The target is a DUF4279 domain-containing protein from Streptomyces.

Target sequence: MQWDHEEGTWAETGVQLVVRKADLDPSLLAEVIRTPPTSLSVPDADSRRAGQPQEGVWSLAVHKRYPGGVNEQFLELLTQIEPYSSEINHLAAQGYEVTISVTGFVGNGSSFTLTPDVVSRMAALNVPLTVSPSTSDR

Starting antibody Fv, numbered sequentially along each chain: VH: QVQLVQSGAEVKKPGSSVKVSCKASGYTFTSYYLHWVRQAPGQGLEWMGIIYPGSGYAYYNQRFKGRVTITADESTSTAYMELSSLRSEDTAVYYCARSDRKTWALVYWGQGTLVTVSS VL: DIVMTQTPLSLSVTPGQPASISCRSSQSSLAKYLSRFLHWYLQKPGQSPQLLIYKASNRASGVPDRFSGSGSGTDFTLKISRVEAEDVGVYYCMQSLMLPLTFGQGTKLEIK

In silico complex, binder last:
């Protein structure tokens, strides 16, 4: 048993804008957002299963490591997408699911910190934040 | 009227770094993405990465495993591509190119910068 | 990554004769969107690449009407109705649907 518990930061972190819809149209998103995605998938018609809907997923990710960790990844993403904030909110009104996602590997008691500036700008953007930690199998 | 003028040819040793510049004119520098594309002698075109000078947001082809850094200086309307830990396989002509905002076609290209990596 | 495969890789044409170059995408699930993000470039000897065709079928400014593009789904074609000496170079297709942007291997056009 470890007698010392160390609180650390998250590892292999990513922050991304994620846009989902069952009939997601990449051509529409390219004209509306005018930012290329870093990842894109749409349902494969040949792989459908009964009762299990598939969605298209469009995402714009920041995975570059920064000394400030997740907070600096947020700053980079926000700077890129804030010019499109009205377009992003309009997508939500059109039935797209729009979120900002934070991912990374965590240990017991690990954390990340967001500054008040980032928190305020996230609130103004009016997009839900989803935090998706992963734990090691070890 | 849109012009992308790149820095001159360079000869480098393995293990060193190179930084190529791309000076833009004839358009609003901060409103369009710039890309870097390279071409080894006798080979095809390989996309290296993209930057949005208005925000500094950059994204890289994972094939380079963090050896590429792309930056922009708004005050001089100049983008830079730095490739570190050079190998002989990095000998290539390096291009900057500006994409169209709707189609992302690479419409305007710099003249290219030859980087030669030799011992 | 979306892989773009060109055929042929080399083409030797008598002046005045037609030429045809094919480009195929590895992505079947995104195929119905690809034509809006499929572009063709020509790189003449010693020059930078230049845009010829954007969105599969639209000629870029200044491109002669002997160049045409077509295709849908995963398969696209660039045609030159009558090859001229100035058409010598390497032709590339490129997809811009998502990052990373990817080019075909290139098709070298030569005059017989």
């Amino acid at each position: 048993m470890q007698w010392d518990h160390e609180e650390g930061t998250w590892a292999e972190t990513g922050v991304q804008l994620v846009v989902r819809k069952a009939d997601l149209d990449p051509s529409l998103l390219a004209e509306v957002i005018r930012t290329p995605p870093t990842s894109l998938s749409v349902p494969d018609a040949d792989s459908r299963r009964a009762g299990q809907p598939q969605e298209g997923v469009w995402s714009l990710a920041v995975h570059k490591r920064y000394p400030g960790g997740v907070n600096e990844q947020f700053l980079e993403l926000l700077t890129q997408i804030e010019p499109y904030s009205s377009e992003i909110n309009h997508l939500a009104a059109q039935g797209y699911e729009v979120t900002i996602s934070v991912t990374g590997f965590v240990g017991n008691g690990s954390s990340f910190t967001l500054t008040p500036d980032v928190v305020s700008r996230m609130a103004a953007l009016n997009v839900p934040l989803t935090v998706s930690p992963s734990t090691s199998d070890r | 009227q849109v012009q992308l003028v790149q820095s001159g040819a360079e000869v480098k040793k393995p293990g060193s770094s190179v930084k190529v510049s791309c000076k833009a004119s004839g358009y609003t520098f901060t409103s369009y993405y710039l890309h870097w594309v390279r071409q080894a002698p006798g080979q095809g075109l390989e996309w290296m990465g993209i930057i949005y000078p208005g925000s500094g947001y950059a994204y890289y082809n994972q094939r380079f495993k963090g050896r590429v850094t792309i930056t922009a200086d708004e005050s001089t309307s100049t983008a830079y591509m730095e490739l570190s830990s050079l190998r002989s396989e990095d000998t290539a002509v390096y291009y900057c190119a500006r994409s169209d905002r709707k189609t992302w076609a690479l419409v305007y290209w710099g003249q290219g910068t030859l980087v030669t990596v030799s011992s | 990554d979306i892989v773009m495969t060109q055929t042929p890789l080399s083409l030797s044409v008598t002046p005045g004769q037609p030429a045809s170059i094919s480009c195929r995408s590895s992505q079947s699930s995104l195929a119905k969107y690809l034509s809006r993000f499929l572009h063709w470039y020509l790189q003449k000897p010693g020059q930078s690449p230049q845009l010829l065709i954007y969105k599969a079928s639209n000629r870029a400014s200044g491109v002669p009407d002997r160049f045409s593009g077509s295709g849908s789904g995963t398969d696209f074609t660039l045609k030159i109705s009558r090859v001229e000496a100035e058409d010598v170079g390497v032709y590339y297709c490129m997809q811009s649907l998502m990052l990373p942007l990817t080019f075909g291997q290139g098709t070298k056009l030569e005059i017989k």

All structures and binding effects described here are computed; none has been measured.

The first design combines light-chain Ser29→Arg and Tyr33→His, for a predicted gain. Ser29 only grazes target Val42 and Pro43, whereas the longer, positively charged arginine forms a salt bridge with target Asp44. His33 stays against target Pro26 but gives up the tyrosine's contacts with Asp25 and Val42 and its hydrogen bond to the Leu24 backbone. The charge pair may outweigh these losses, though neither replacement is tested alone. This design becomes the running best.

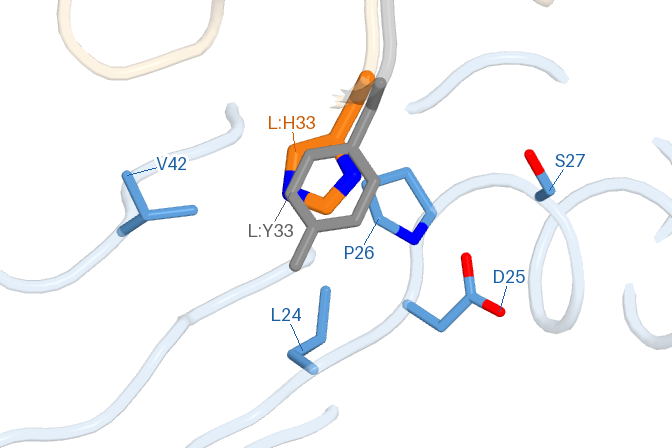
Light-chain Tyr33→His near target Leu24, Asp25, Pro26 and Val42, with the old side chain gray, the new one orange and target residues blue. Dashes in these pictures mark polar contacts in a single prediction; only those that persist from model to model count as bonds in the text.

Light-chain Leu99→Phe is predicted to impair binding severely. The leucine rests on target Pro36 while its backbone hydrogen-bonds to that of target Pro37. With phenylalanine, the model finds no reliable arrangement of the complex, so poor fit of the larger ring is only a guess. Leu99 stays.

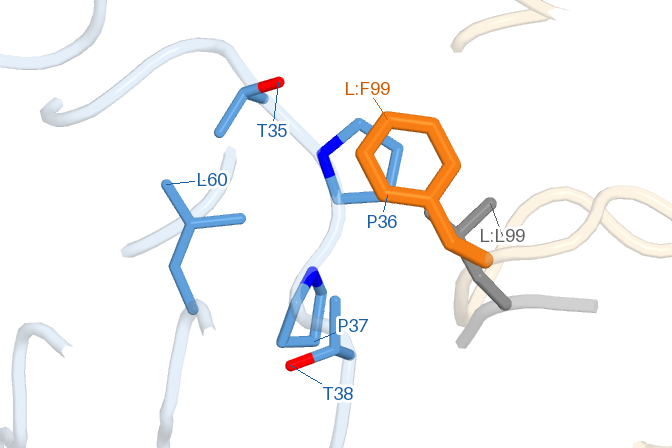
Light-chain Leu99→Phe beside target Pro36, Pro37 and Thr38.

Heavy-chain Tyr57→Leu and Tyr59→His together bring a large predicted loss. Tyr57 touches target Leu60, Val62, Glu76 and Gln80 and hydrogen-bonds to the Ala61 backbone. Leucine, shorter and without a hydroxyl, keeps only Glu76 and Gln80. His59 scarcely reaches target Thr38, where Tyr59 rests, and heavy-chain Tyr52 loses contact with target Gln80. Thinner packing probably explains the loss, though the blame cannot be divided. Both tyrosines are kept.

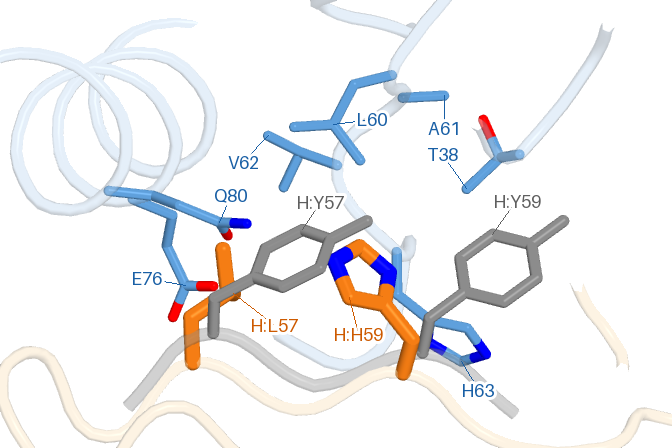
Heavy-chain Tyr57→Leu and Tyr59→His with target Thr38, Leu60, Ala61, Val62, Glu76 and Gln80.

With heavy-chain Arg101→Tyr, the antibody is much more likely to bind, by the model. The arginine in this CDR-H3 position sits close to target Arg34, placing two positive charges together. Neutral tyrosine lies against Arg34 instead, and heavy-chain Tyr33 gains a hydrogen bond to that residue's backbone. Relief of charge repulsion is the likely cause, and the replacement joins the running best.

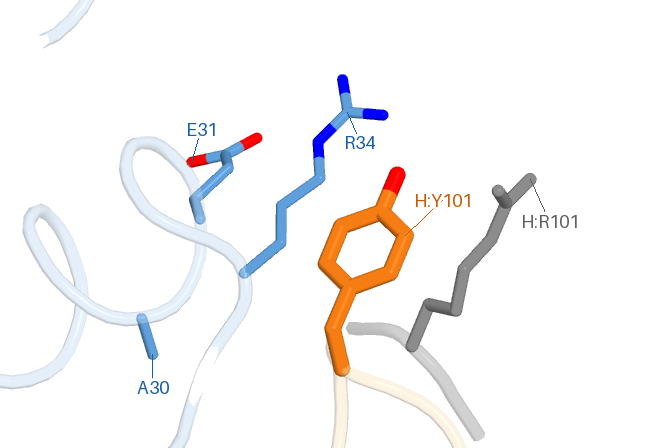
Heavy-chain Arg101→Tyr near target Ala30, Glu31 and Arg34.

Heavy-chain Ser99→Phe is predicted to improve binding. The small serine has no consistent contact with the target, while phenylalanine reaches target Pro36. Aromatic faces pair well with proline rings, which may account for the gain. Nearby contacts also shift: heavy-chain Tyr33 loses hydrogen bonds to target Arg34 and Thr35 but settles against Gln80, and heavy-chain Ser55 moves its hydrogen bond from target Gln80 to the Glu76 backbone. Phe99 is carried forward.

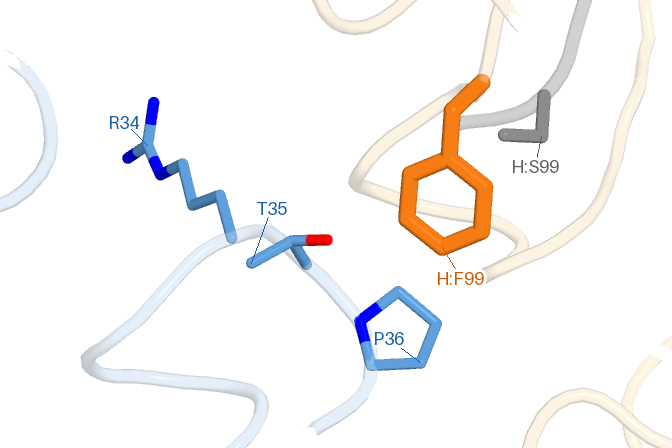
Heavy-chain Ser99→Phe beside target Arg34, Thr35 and Pro36.

Light-chain Phe37→Tyr leaves predicted binding about the same. Phenylalanine lies against target Pro26, Ser27 and Ala30, whereas tyrosine only brushes the first two. Changes elsewhere, including a hydrogen bond from heavy-chain Tyr33 to the target Ile33 backbone, may compensate. The running best keeps Phe37.

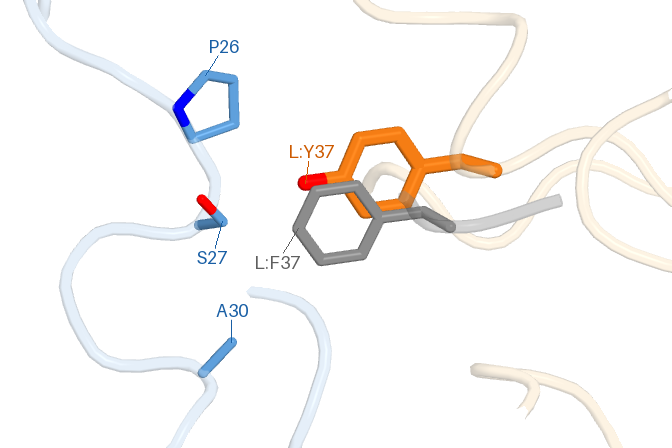
Light-chain Phe37→Tyr with target Pro26, Ser27 and Ala30.

In CDR-L3, light-chain Leu97→Met is predicted to be neutral. Leucine touches target Pro26 and Leu40, and the similarly nonpolar methionine retains only Leu40. This position's contact with Pro26 therefore seems dispensable. The replacement is not adopted.

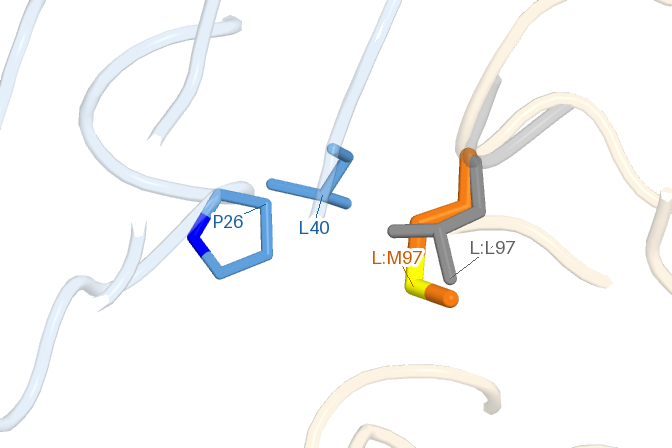
Light-chain Leu97→Met near target Pro26 and Leu40.

A design pairing light-chain Leu99→Val with Leu101→Asp is far less likely to bind, by the model. Leu99 sits against target Pro36 and Thr38 and holds the backbone bond to Pro37, while Leu101 just grazes Pro36. The variant yields no trustworthy structure. Valine may be too short, or aspartate may bring a charge into nonpolar surroundings, but the two effects cannot be separated. Both leucines remain.

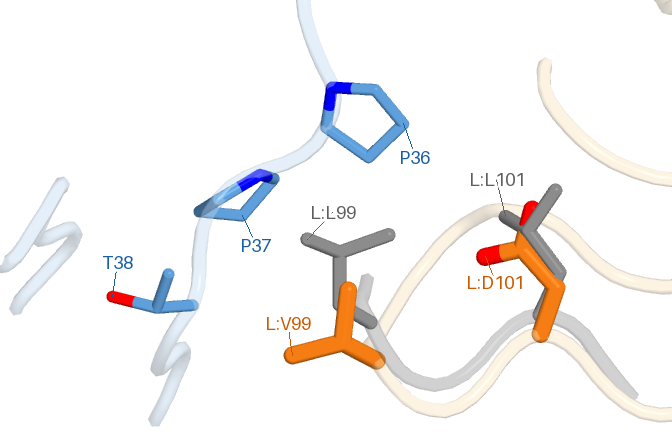
Light-chain Leu99→Val and Leu101→Asp, laid onto the earlier design's pose, with target Pro36, Pro37 and Thr38.

Light-chain Arg29→His produces no appreciable predicted change. Both side chains contact target Asp44, and in the running best the arginine no longer shows its salt bridge. Since histidine is mostly uncharged at neutral pH, a positive charge appears unnecessary here, which cautions against crediting the first design's gain to the salt bridge. Arg29 stays.

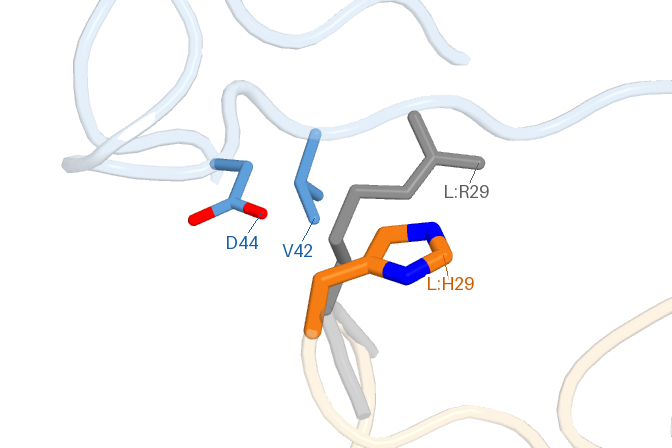
Light-chain Arg29→His beside target Val42 and Asp44.

After light-chain Arg36→Ser, the antibody is about as likely to bind, by the model. Arginine leans on target Ser27, which the short serine hardly reaches, suggesting that this contact contributes little. The running best is unchanged.

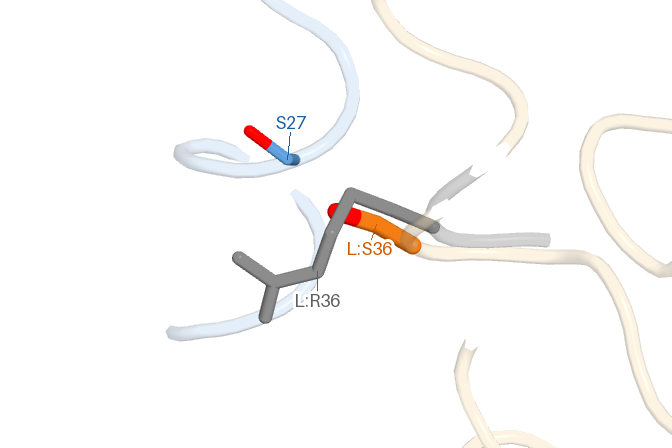
Light-chain Arg36→Ser next to target Ser27.

Heavy-chain Tyr101→Pro gives neither a predicted gain nor a loss. Proline contacts target Arg34, as tyrosine does, despite having no aromatic ring or hydroxyl. This supports the inference that the earlier gain at this position comes mainly from removing the arginine's charge. Tyr101 is retained.

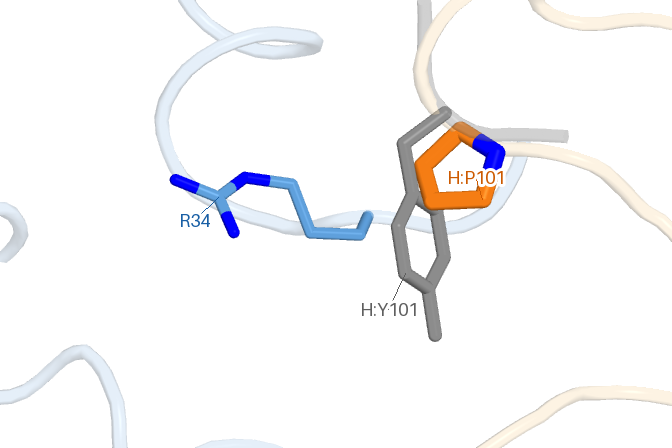
Heavy-chain Tyr101→Pro next to target Arg34.

Light-chain Leu99→Trp causes a large predicted loss. Tryptophan preserves the contacts with target Pro36 and Thr38 and the backbone bond to Pro37, and even reaches Leu60. Heavy-chain Tyr57 gains a hydrogen bond to the target Ala61 backbone as heavy-chain Ser55 loses its bond to Glu76. These contacts do not explain the outcome, a reminder that touching more of the target need not mean fitting it better. The leucine stays.

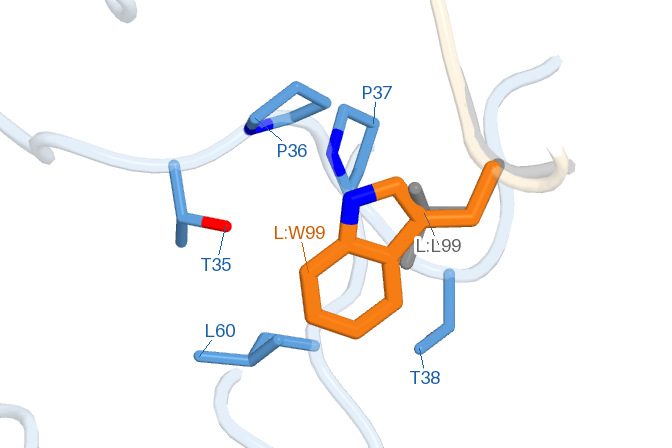
Light-chain Leu99→Trp with target Pro36, Pro37, Thr38 and Leu60.

Combining heavy-chain Trp104→Phe with light-chain Met98→Leu is predicted to impair binding. Tryptophan spans target Ala30, Arg34, Thr35 and Pro36, while the smaller phenylalanine leaves the Arg34 to Pro36 loop and touches Ser27, Ala30 and Glu31. Leu98 keeps the methionine's contacts with target Pro37, Ser39 and Leu40. Lost coverage of the loop is thus the likelier cause, although no design isolates it. Neither replacement is kept.

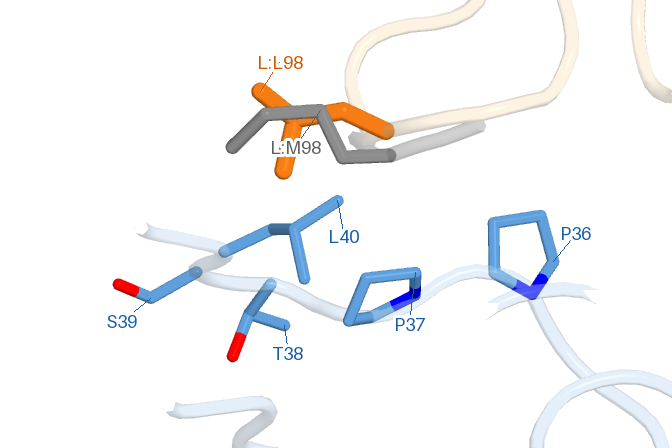
Light-chain Met98→Leu near target Pro37, Ser39 and Leu40.

Heavy-chain Ser55→Asn with light-chain Ser96→Met makes binding less likely, by the model. Ser55 hydrogen-bonds to the target Glu76 backbone; asparagine bonds instead to target Gln80 and the Thr79 backbone, while heavy-chain Tyr33 and Tyr52 lose their packing against Gln80. Light-chain residue 96 only skims target Pro36 in either form. Disturbance around Gln80 may be responsible, but the methionine cannot be ruled out. Both serines remain.

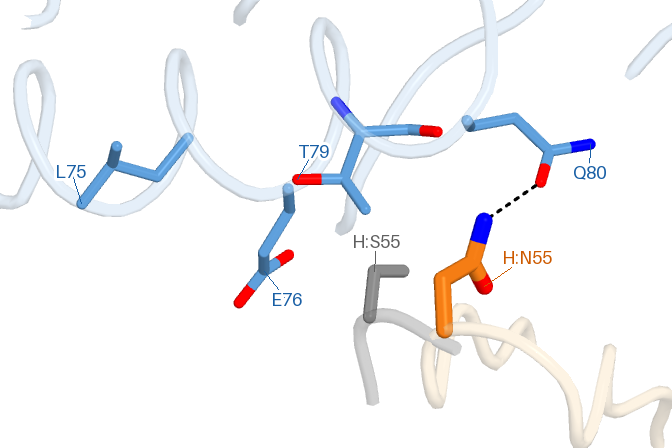
Heavy-chain Ser55→Asn beside target Glu76, Thr79 and Gln80.

With light-chain Leu97→Phe, predicted binding holds steady. The ring keeps the leucine's contacts with target Pro26 and Leu40. Around it, gains and losses may cancel: light-chain Leu30 loses target Leu40 and Val42, for example, while light-chain His33 picks up Val42. The running best keeps Leu97.

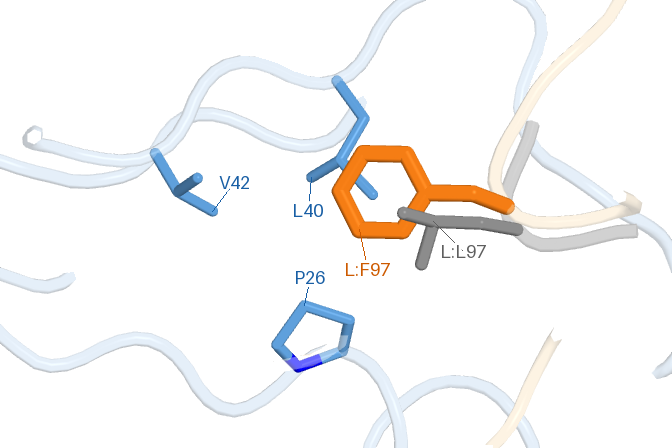
Light-chain Leu97→Phe with target Pro26, Leu40 and Val42.

Light-chain Leu97→Ser makes little predicted difference and is not adopted. Serine gives up target Pro26 and only brushes Pro36, Pro37 and Leu40. Since methionine, phenylalanine and serine all do about as well as leucine, this side chain probably carries little of the interface.

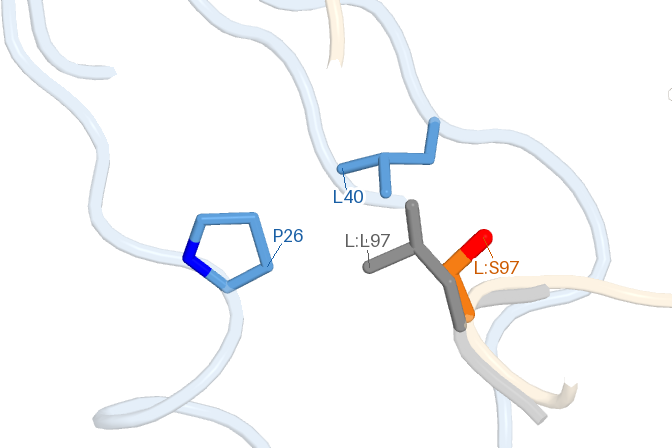
Light-chain Leu97→Ser near target Pro26 and Leu40.

The best design overall carries light-chain Ser29→Arg and Tyr33→His with heavy-chain Ser99→Phe and Arg101→Tyr. It shows a large predicted gain over the start, and its interface is modelled with confidence.

Its sequence: VH: QVQLVQSGAEVKKPGSSVKVSCKASGYTFTSYYLHWVRQAPGQGLEWMGIIYPGSGYAYYNQRFKGRVTITADESTSTAYMELSSLRSEDTAVYYCARFDYKTWALVYWGQGTLVTVSS VL: DIVMTQTPLSLSVTPGQPASISCRSSQSRLAKHLSRFLHWYLQKPGQSPQLLIYKASNRASGVPDRFSGSGSGTDFTLKISRVEAEDVGVYYCMQSLMLPLTFGQGTKLEIK

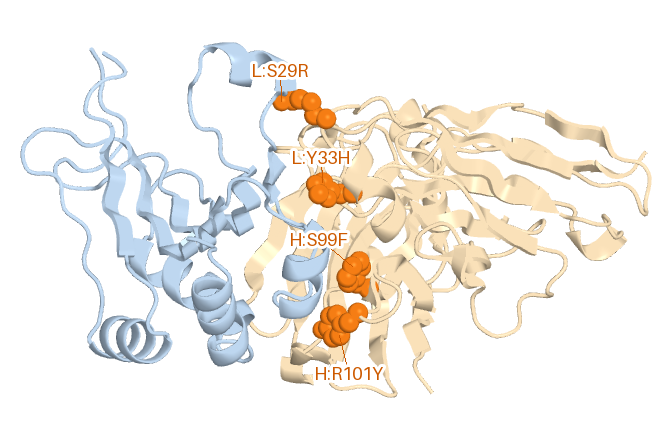
The whole final complex, with the target pale blue, the binder pale orange and the side chains that differ from the start as orange spheres.

Against this target, the predictions favor a binder that surrounds the Arg34 to Pro37 loop with well-fitted, uncharged side chains. Heavy-chain Phe99 and Trp104 supply aromatic surfaces at target Pro36, and heavy-chain position 101 does well with neutral tyrosine or proline beside target Arg34. Light-chain position 99, whose backbone bonds to the loop, favors leucine. A second patch, around target Thr38, Val62, Glu76 and Gln80, appears best served by heavy-chain Tyr57, Tyr59 and the small Ser55, though the evidence for these, as for Trp104, comes from paired replacements.

The predictions also favor light-chain Arg29 and His33 as a pair, with histidine equally acceptable at 29, and they tolerate the replacements tried at light-chain positions 36, 37 and 97. They argue against a positive charge facing target Arg34, large aromatic rings at light-chain position 99 and, less certainly, an acidic residue at light-chain position 101 or smaller side chains at heavy-chain positions 57, 59 and 104.